Designing a nanobody against ribonuclease VapC

The target is ribonuclease VapC from Halobacteriales, possibly a single domain of it: MIFLNSSVLADYLRGHEYAGKYAREQKPAALHTSSTVMRELFYGALNHASQSQTIETVAESLSWLEVIPFTFEDAAEAAAIREELYSNGTPIQTPDVLLAGSVRRAGGTVVTRDRDFEHVEDLDVERRPQEH

The binder starts as this nanobody: QVQLVESGGGLVQAGGSLRLSCAASGFTYPPLVMYWYRQAPGKEREWVAAINSFEDSTEYADSVKGRFTISRDNAKNTVYLQMNSLKPEDTAVYYCYVWLKRDYWGQGTQVTVSA

The site is largely helical. It includes target residues from A10 to R24, with a loop at G15 and H16, and a stretch from H48 to W64, with a helix around E56 to S61. Numbering runs sequentially along each chain, following no antibody scheme. All structures and effects on binding here are a prediction model's estimates, plausible but unmeasured.

What happens if we mutate L to D at position 32, where the binder's CDR1 rests against target T57, V58 and S61? Predicted affinity is far lower, and the starting design remains the running best. The variant cannot be placed reliably on the target. A likely reason is that burying a charge where leucine sat means stripping away its water with little in return.

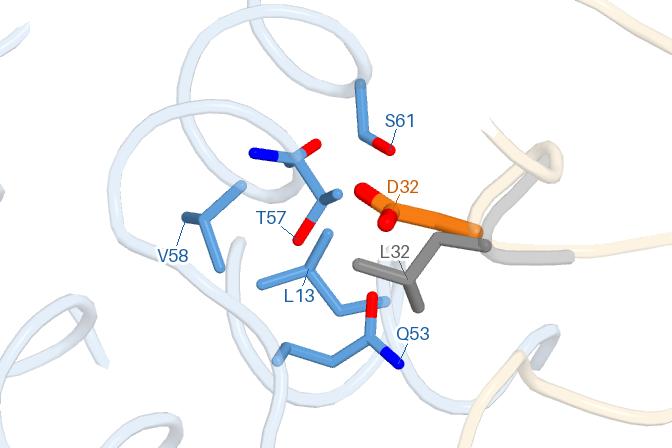
L to D at position 32, laid onto the earlier pose, with the old side chain gray, the new one orange, and target L13, Q53, T57, V58 and S61 blue. Dashes in these pictures mark polar contacts in a single prediction; a bond that most other predictions lack is treated as absent in the text.

What about F to Y at position 54, a CDR2 ring touching target A10, L13 and A45? This comes out ahead in the prediction and becomes the running best. The tyrosine lies against target L13, A45 and V58 and hydrogen bonds to the backbone of target L41, while its own backbone bonds to target Q53. The hydroxyl seems to add a polar anchor while preserving the hydrophobic fit.

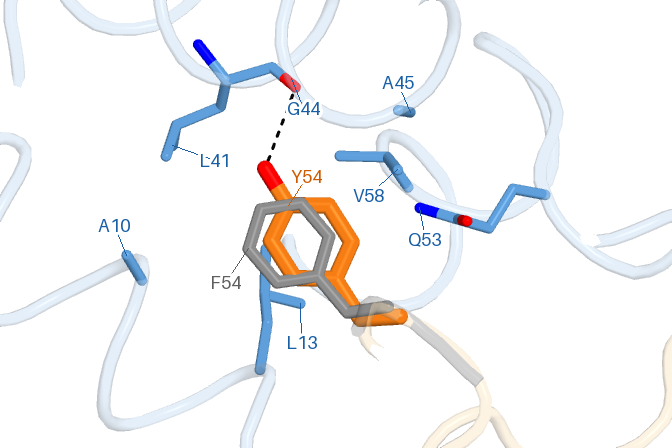
F to Y at position 54, among target A10, L13, L41, A45, Q53 and V58.

Binder Y29 touches target T57 and E60, binder E55 forms a salt bridge with target R14, and binder W99 meets target Y12, R24 and W64. What follows from combining Y to H at position 29, E to G at position 55 and W to L at position 99? Predicted affinity is about the same, and none is kept. The histidine hydrogen bonds to target E60, the glycine gives up the salt bridge, and the leucine touches target A23 and W64. Gains and losses may cancel, but this step cannot separate them.

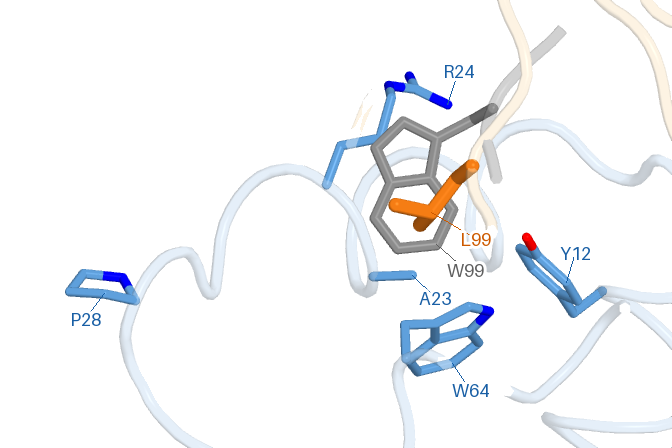
W to L at position 99, with target Y12, A23, R24 and W64.

How does Y to H at position 35 fare, given that this CDR1 tyrosine lies over target G15? The variant is expected to be a weaker binder and is dropped. No trustworthy arrangement of the complex emerges, so contacts cannot explain the loss.

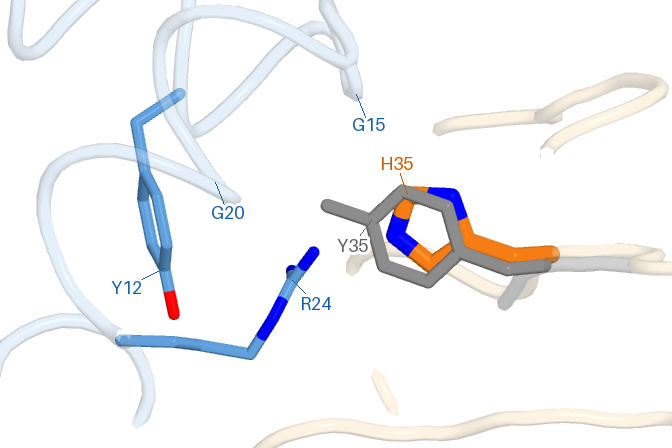
Y to H at position 35, near target Y12, G15, G20 and R24.

Suppose we change Y to D at position 29, the CDR1 residue beside target T57 and E60. What would you expect? The predicted effect is roughly neutral, and tyrosine stays. The aspartate sits near the like charge of target E60, and binder Y54 loses its bond to target Q53. Such tolerance suggests that position 29 contributes little, perhaps lying where water screens the repulsion.

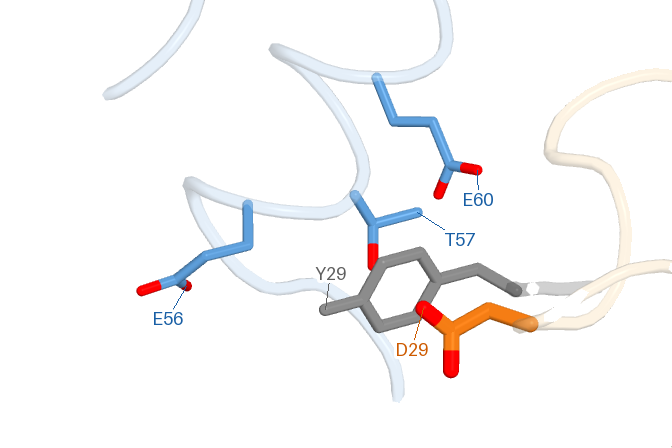
Y to D at position 29, beside target E56, T57 and E60.

And Y to D at position 54, replacing the ring that meets target L13, A45 and V58? This comes out behind in the prediction, so the running best stands. The aspartate hydrogen bonds to target H48, S50, S52 and Q53, while other binder residues lose contact with target V58 and G15. The new polar bonds apparently cannot repay the lost hydrophobic burial.

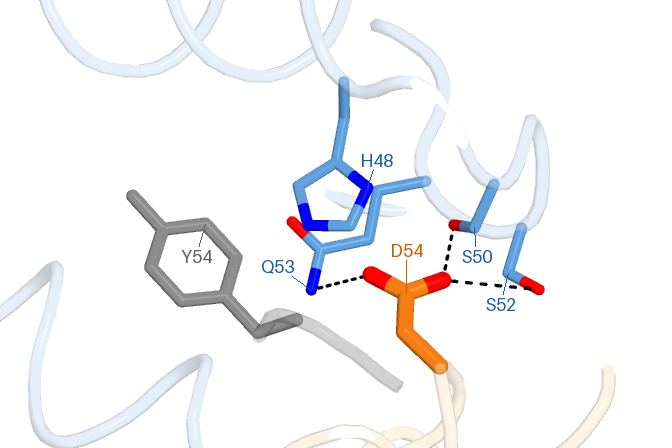
Y to D at position 54, with the old binder laid onto the new pose and target H48, S50, S52 and Q53.

Binder S53, in CDR2, only grazes target S50, S52 and Q53. What does S to N at position 53 do? The predicted effect is negative, and serine is retained. The modelled placement is too uncertain to read contacts from, though the larger amide may lack room beside this target loop.

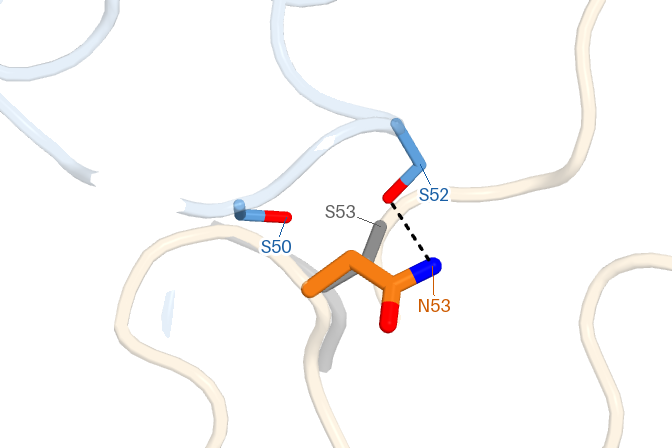
S to N at position 53, next to target S50 and S52.

What if CDR3 takes W to F at position 99, where the tryptophan leans on target Y12, R24 and W64? Predicted affinity is higher, making this the running best. Phenylalanine keeps those neighbours, and its backbone gains a hydrogen bond to target Y12. The smaller ring probably lets the loop settle more closely.

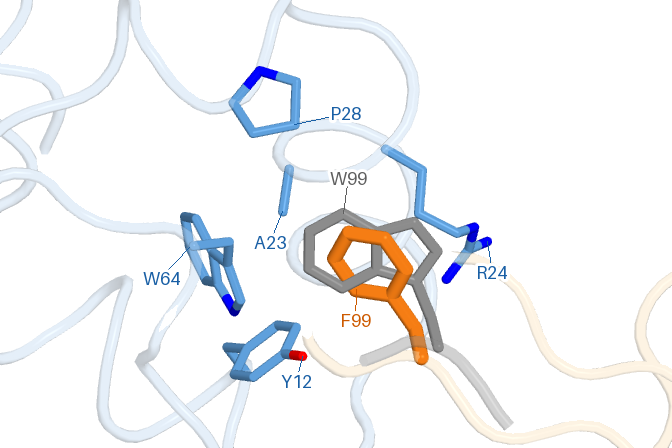
W to F at position 99, surrounded by target Y12, A23, R24 and W64.

With that phenylalanine against target Y12, R24 and W64, what comes of F to L at position 99? The variant is expected to be a stronger binder and is carried forward. Leucine keeps the backbone bond and touches target Y12, A23 and W64. Binder L32 gains contact with target L13 and a backbone bond to target S61, although the bonds from binder Y37 to target E17 and binder Y54 to target L41 disappear. A compact hydrophobic residue seems to seat the whole interface better. Its companion mutations may have masked this benefit when leucine appeared earlier.

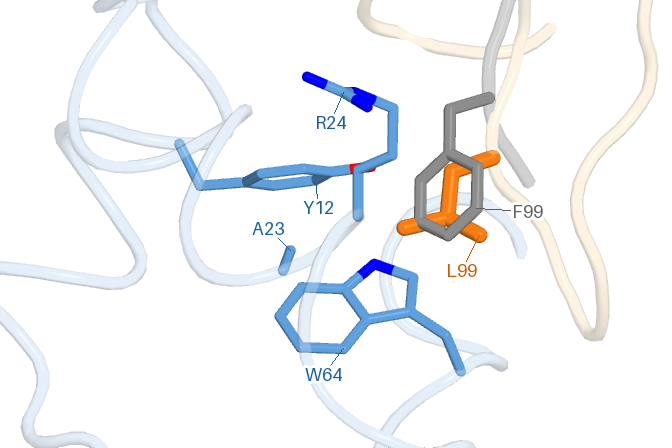
F to L at position 99, with target Y12, A23, R24 and W64.

Binder Y35 now only brushes target Y12, G15 and G20. In CDR3, Y97 touches target R24, and binder D103 has no steady partner. How do Y to H at position 35, Y to D at position 97 and D to E at position 103 fare together? The predicted effect is positive, and all three enter the running best. The histidine contacts target G15, and both new acids form salt bridges with target R24. Pairing with that arginine's positive charge is a plausible explanation, especially as the histidine alone was unfavorable in an earlier background, but no mutation can be credited separately.

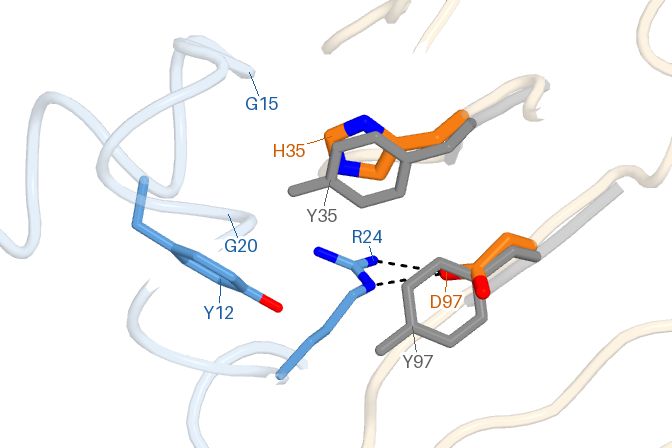
Y to H at position 35 and Y to D at position 97, with target Y12, G15, G20 and R24.

Binder L100 touches target E60 and shares a backbone hydrogen bond with target W64. Where does L to G at position 100 leave us? It comes out far behind in the prediction and is discarded. The backbone bond survives, but the contact with target E60 goes. Glycine probably costs both buried surface and the stiffness that holds CDR3 in shape.

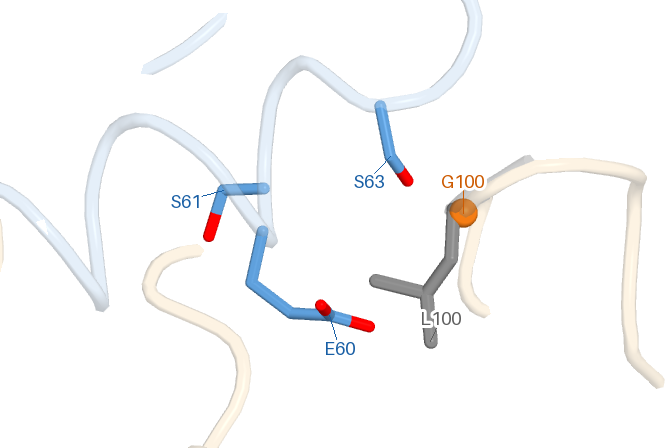
L to G at position 100, near target E60, S61 and S63.

What of V to F at position 33, where CDR1 sits against target Y12 and L13? Predicted affinity is much lower, so valine remains. The prediction finds no dependable way to dock this variant. Presumably a space that suits valine cannot take a phenyl ring.

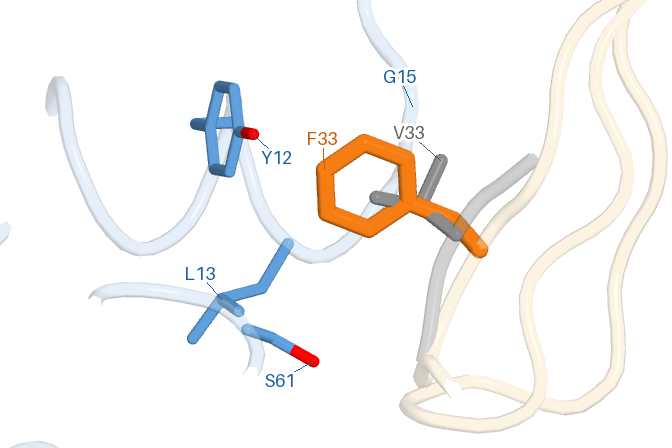
V to F at position 33, facing target Y12, L13, G15 and S61.

Now take V to I at position 33, E to R at position 59 and L to S at position 99. The valine meets target Y12 and L13, the glutamate target G15 and H16, and the leucine target Y12, A23, R24 and W64. What is the combined result? The variant is expected to be a far weaker binder, and the running best is unchanged. Isoleucine touches target Y12 and G15, and arginine hydrogen bonds to target H16 and the backbone of target R14. Serine, however, hardly reaches target R24, and binder L100 loses its hold on target E60 and W64. Losing the hydrophobic anchor at position 99 may loosen CDR3, though the other mutations could share the blame.

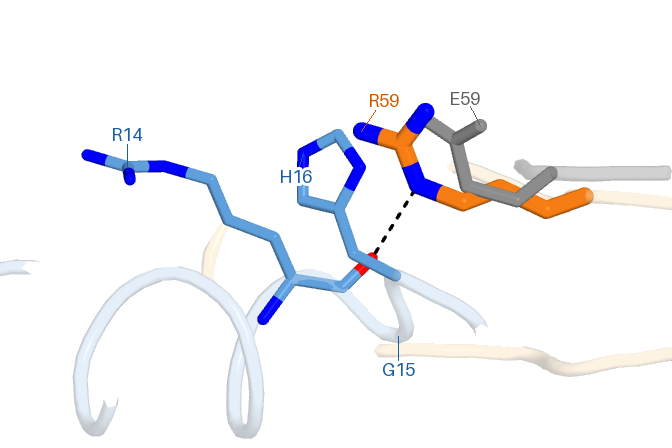
E to R at position 59, beside target R14, G15 and H16.

Binder P31, in CDR1, makes only glancing contact with target S61. How does P to F at position 31 turn out? The predicted effect is strongly negative, and proline stays. The phenylalanine reaches target E60 and S61, but binder L100 loses target E60, binder N52 loses target L13, and binder L99 loses its bond to target Y12. The ring may displace better contacts, or the proline may be needed to shape the loop.

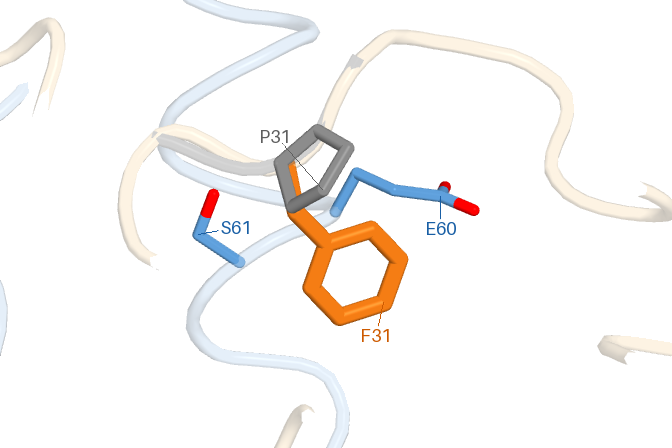
P to F at position 31, with target E60 and S61.

What would K to G at position 101 do, when this CDR3 lysine touches target S63 and bonds to it through its backbone? Predicted affinity is lower, and the mutation is left behind. The backbone bond persists, but the remaining contact with target S63 is lost, as is that between binder L32 and target Q53. Again, glycine may leave the loop too flexible.

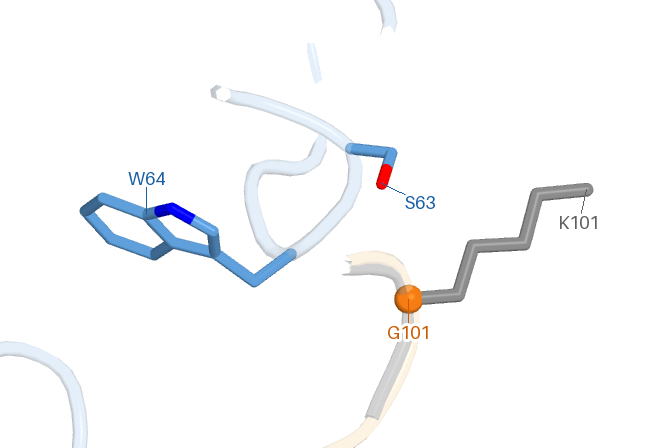
K to G at position 101, beside target S63 and W64.

Binder Y54 now lies against target A10, L13, R14 and Q53. What does Y to W at position 54 bring? It comes out about level in the prediction, so tyrosine is kept. Tryptophan touches target L13, L41, A45 and Q53 and preserves the backbone bond to that glutamine. The larger ring seems to exchange some contacts for others of similar worth.

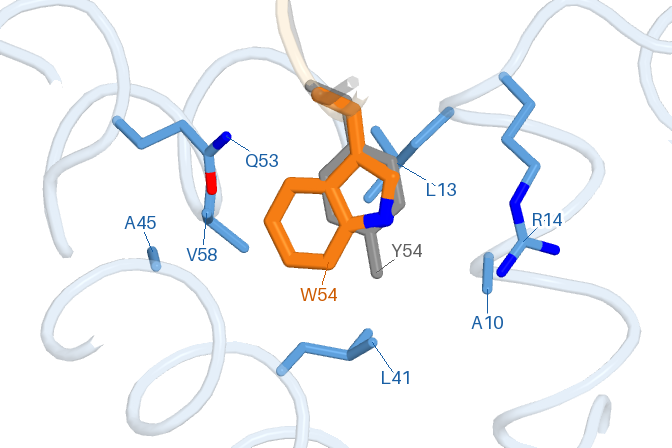
Y to W at position 54, among target A10, L13, R14, L41, A45 and Q53.

The best design overall carries H35, Y54, D97, L99 and E103, and its predicted affinity is far higher than that of the start, with a confidently modelled interface. Its sequence is: QVQLVESGGGLVQAGGSLRLSCAASGFTYPPLVMHWYRQAPGKEREWVAAINSYEDSTEYADSVKGRFTISRDNAKNTVYLQMNSLKPEDTAVYYCDVLLKREYWGQGTQVTVSA

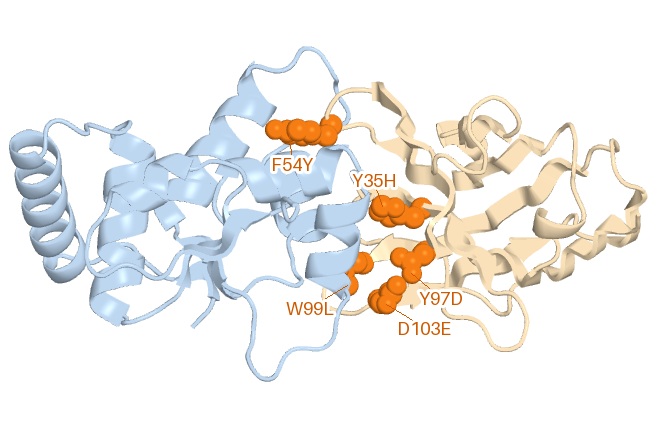
The whole final complex, with the target pale blue, the binder pale orange and the side chains that differ from the start as orange spheres.

So what does this target want from a binder? The predictions favor a closely fitted hydrophobic centre: leucine at binder position 32 against the target helix bearing T57, V58 and S61, valine at 33 against target Y12 and L13, and leucine, in preference to a ring, at 99 beside target Y12 and W64. At binder position 54 they favor an aromatic ring near target L13, with tyrosine and tryptophan about equal.

Around that centre, they favor keeping binder L100 and K101 along target E60 to W64, and placing acids at 97 and 103 around target R24, a pairing tried only together with histidine at 35. Binder position 29 appears permissive. They disfavor aspartate at 32 or 54, extra bulk at 31, 33 or 53, glycine at 100 or 101, and probably a small polar residue at 99.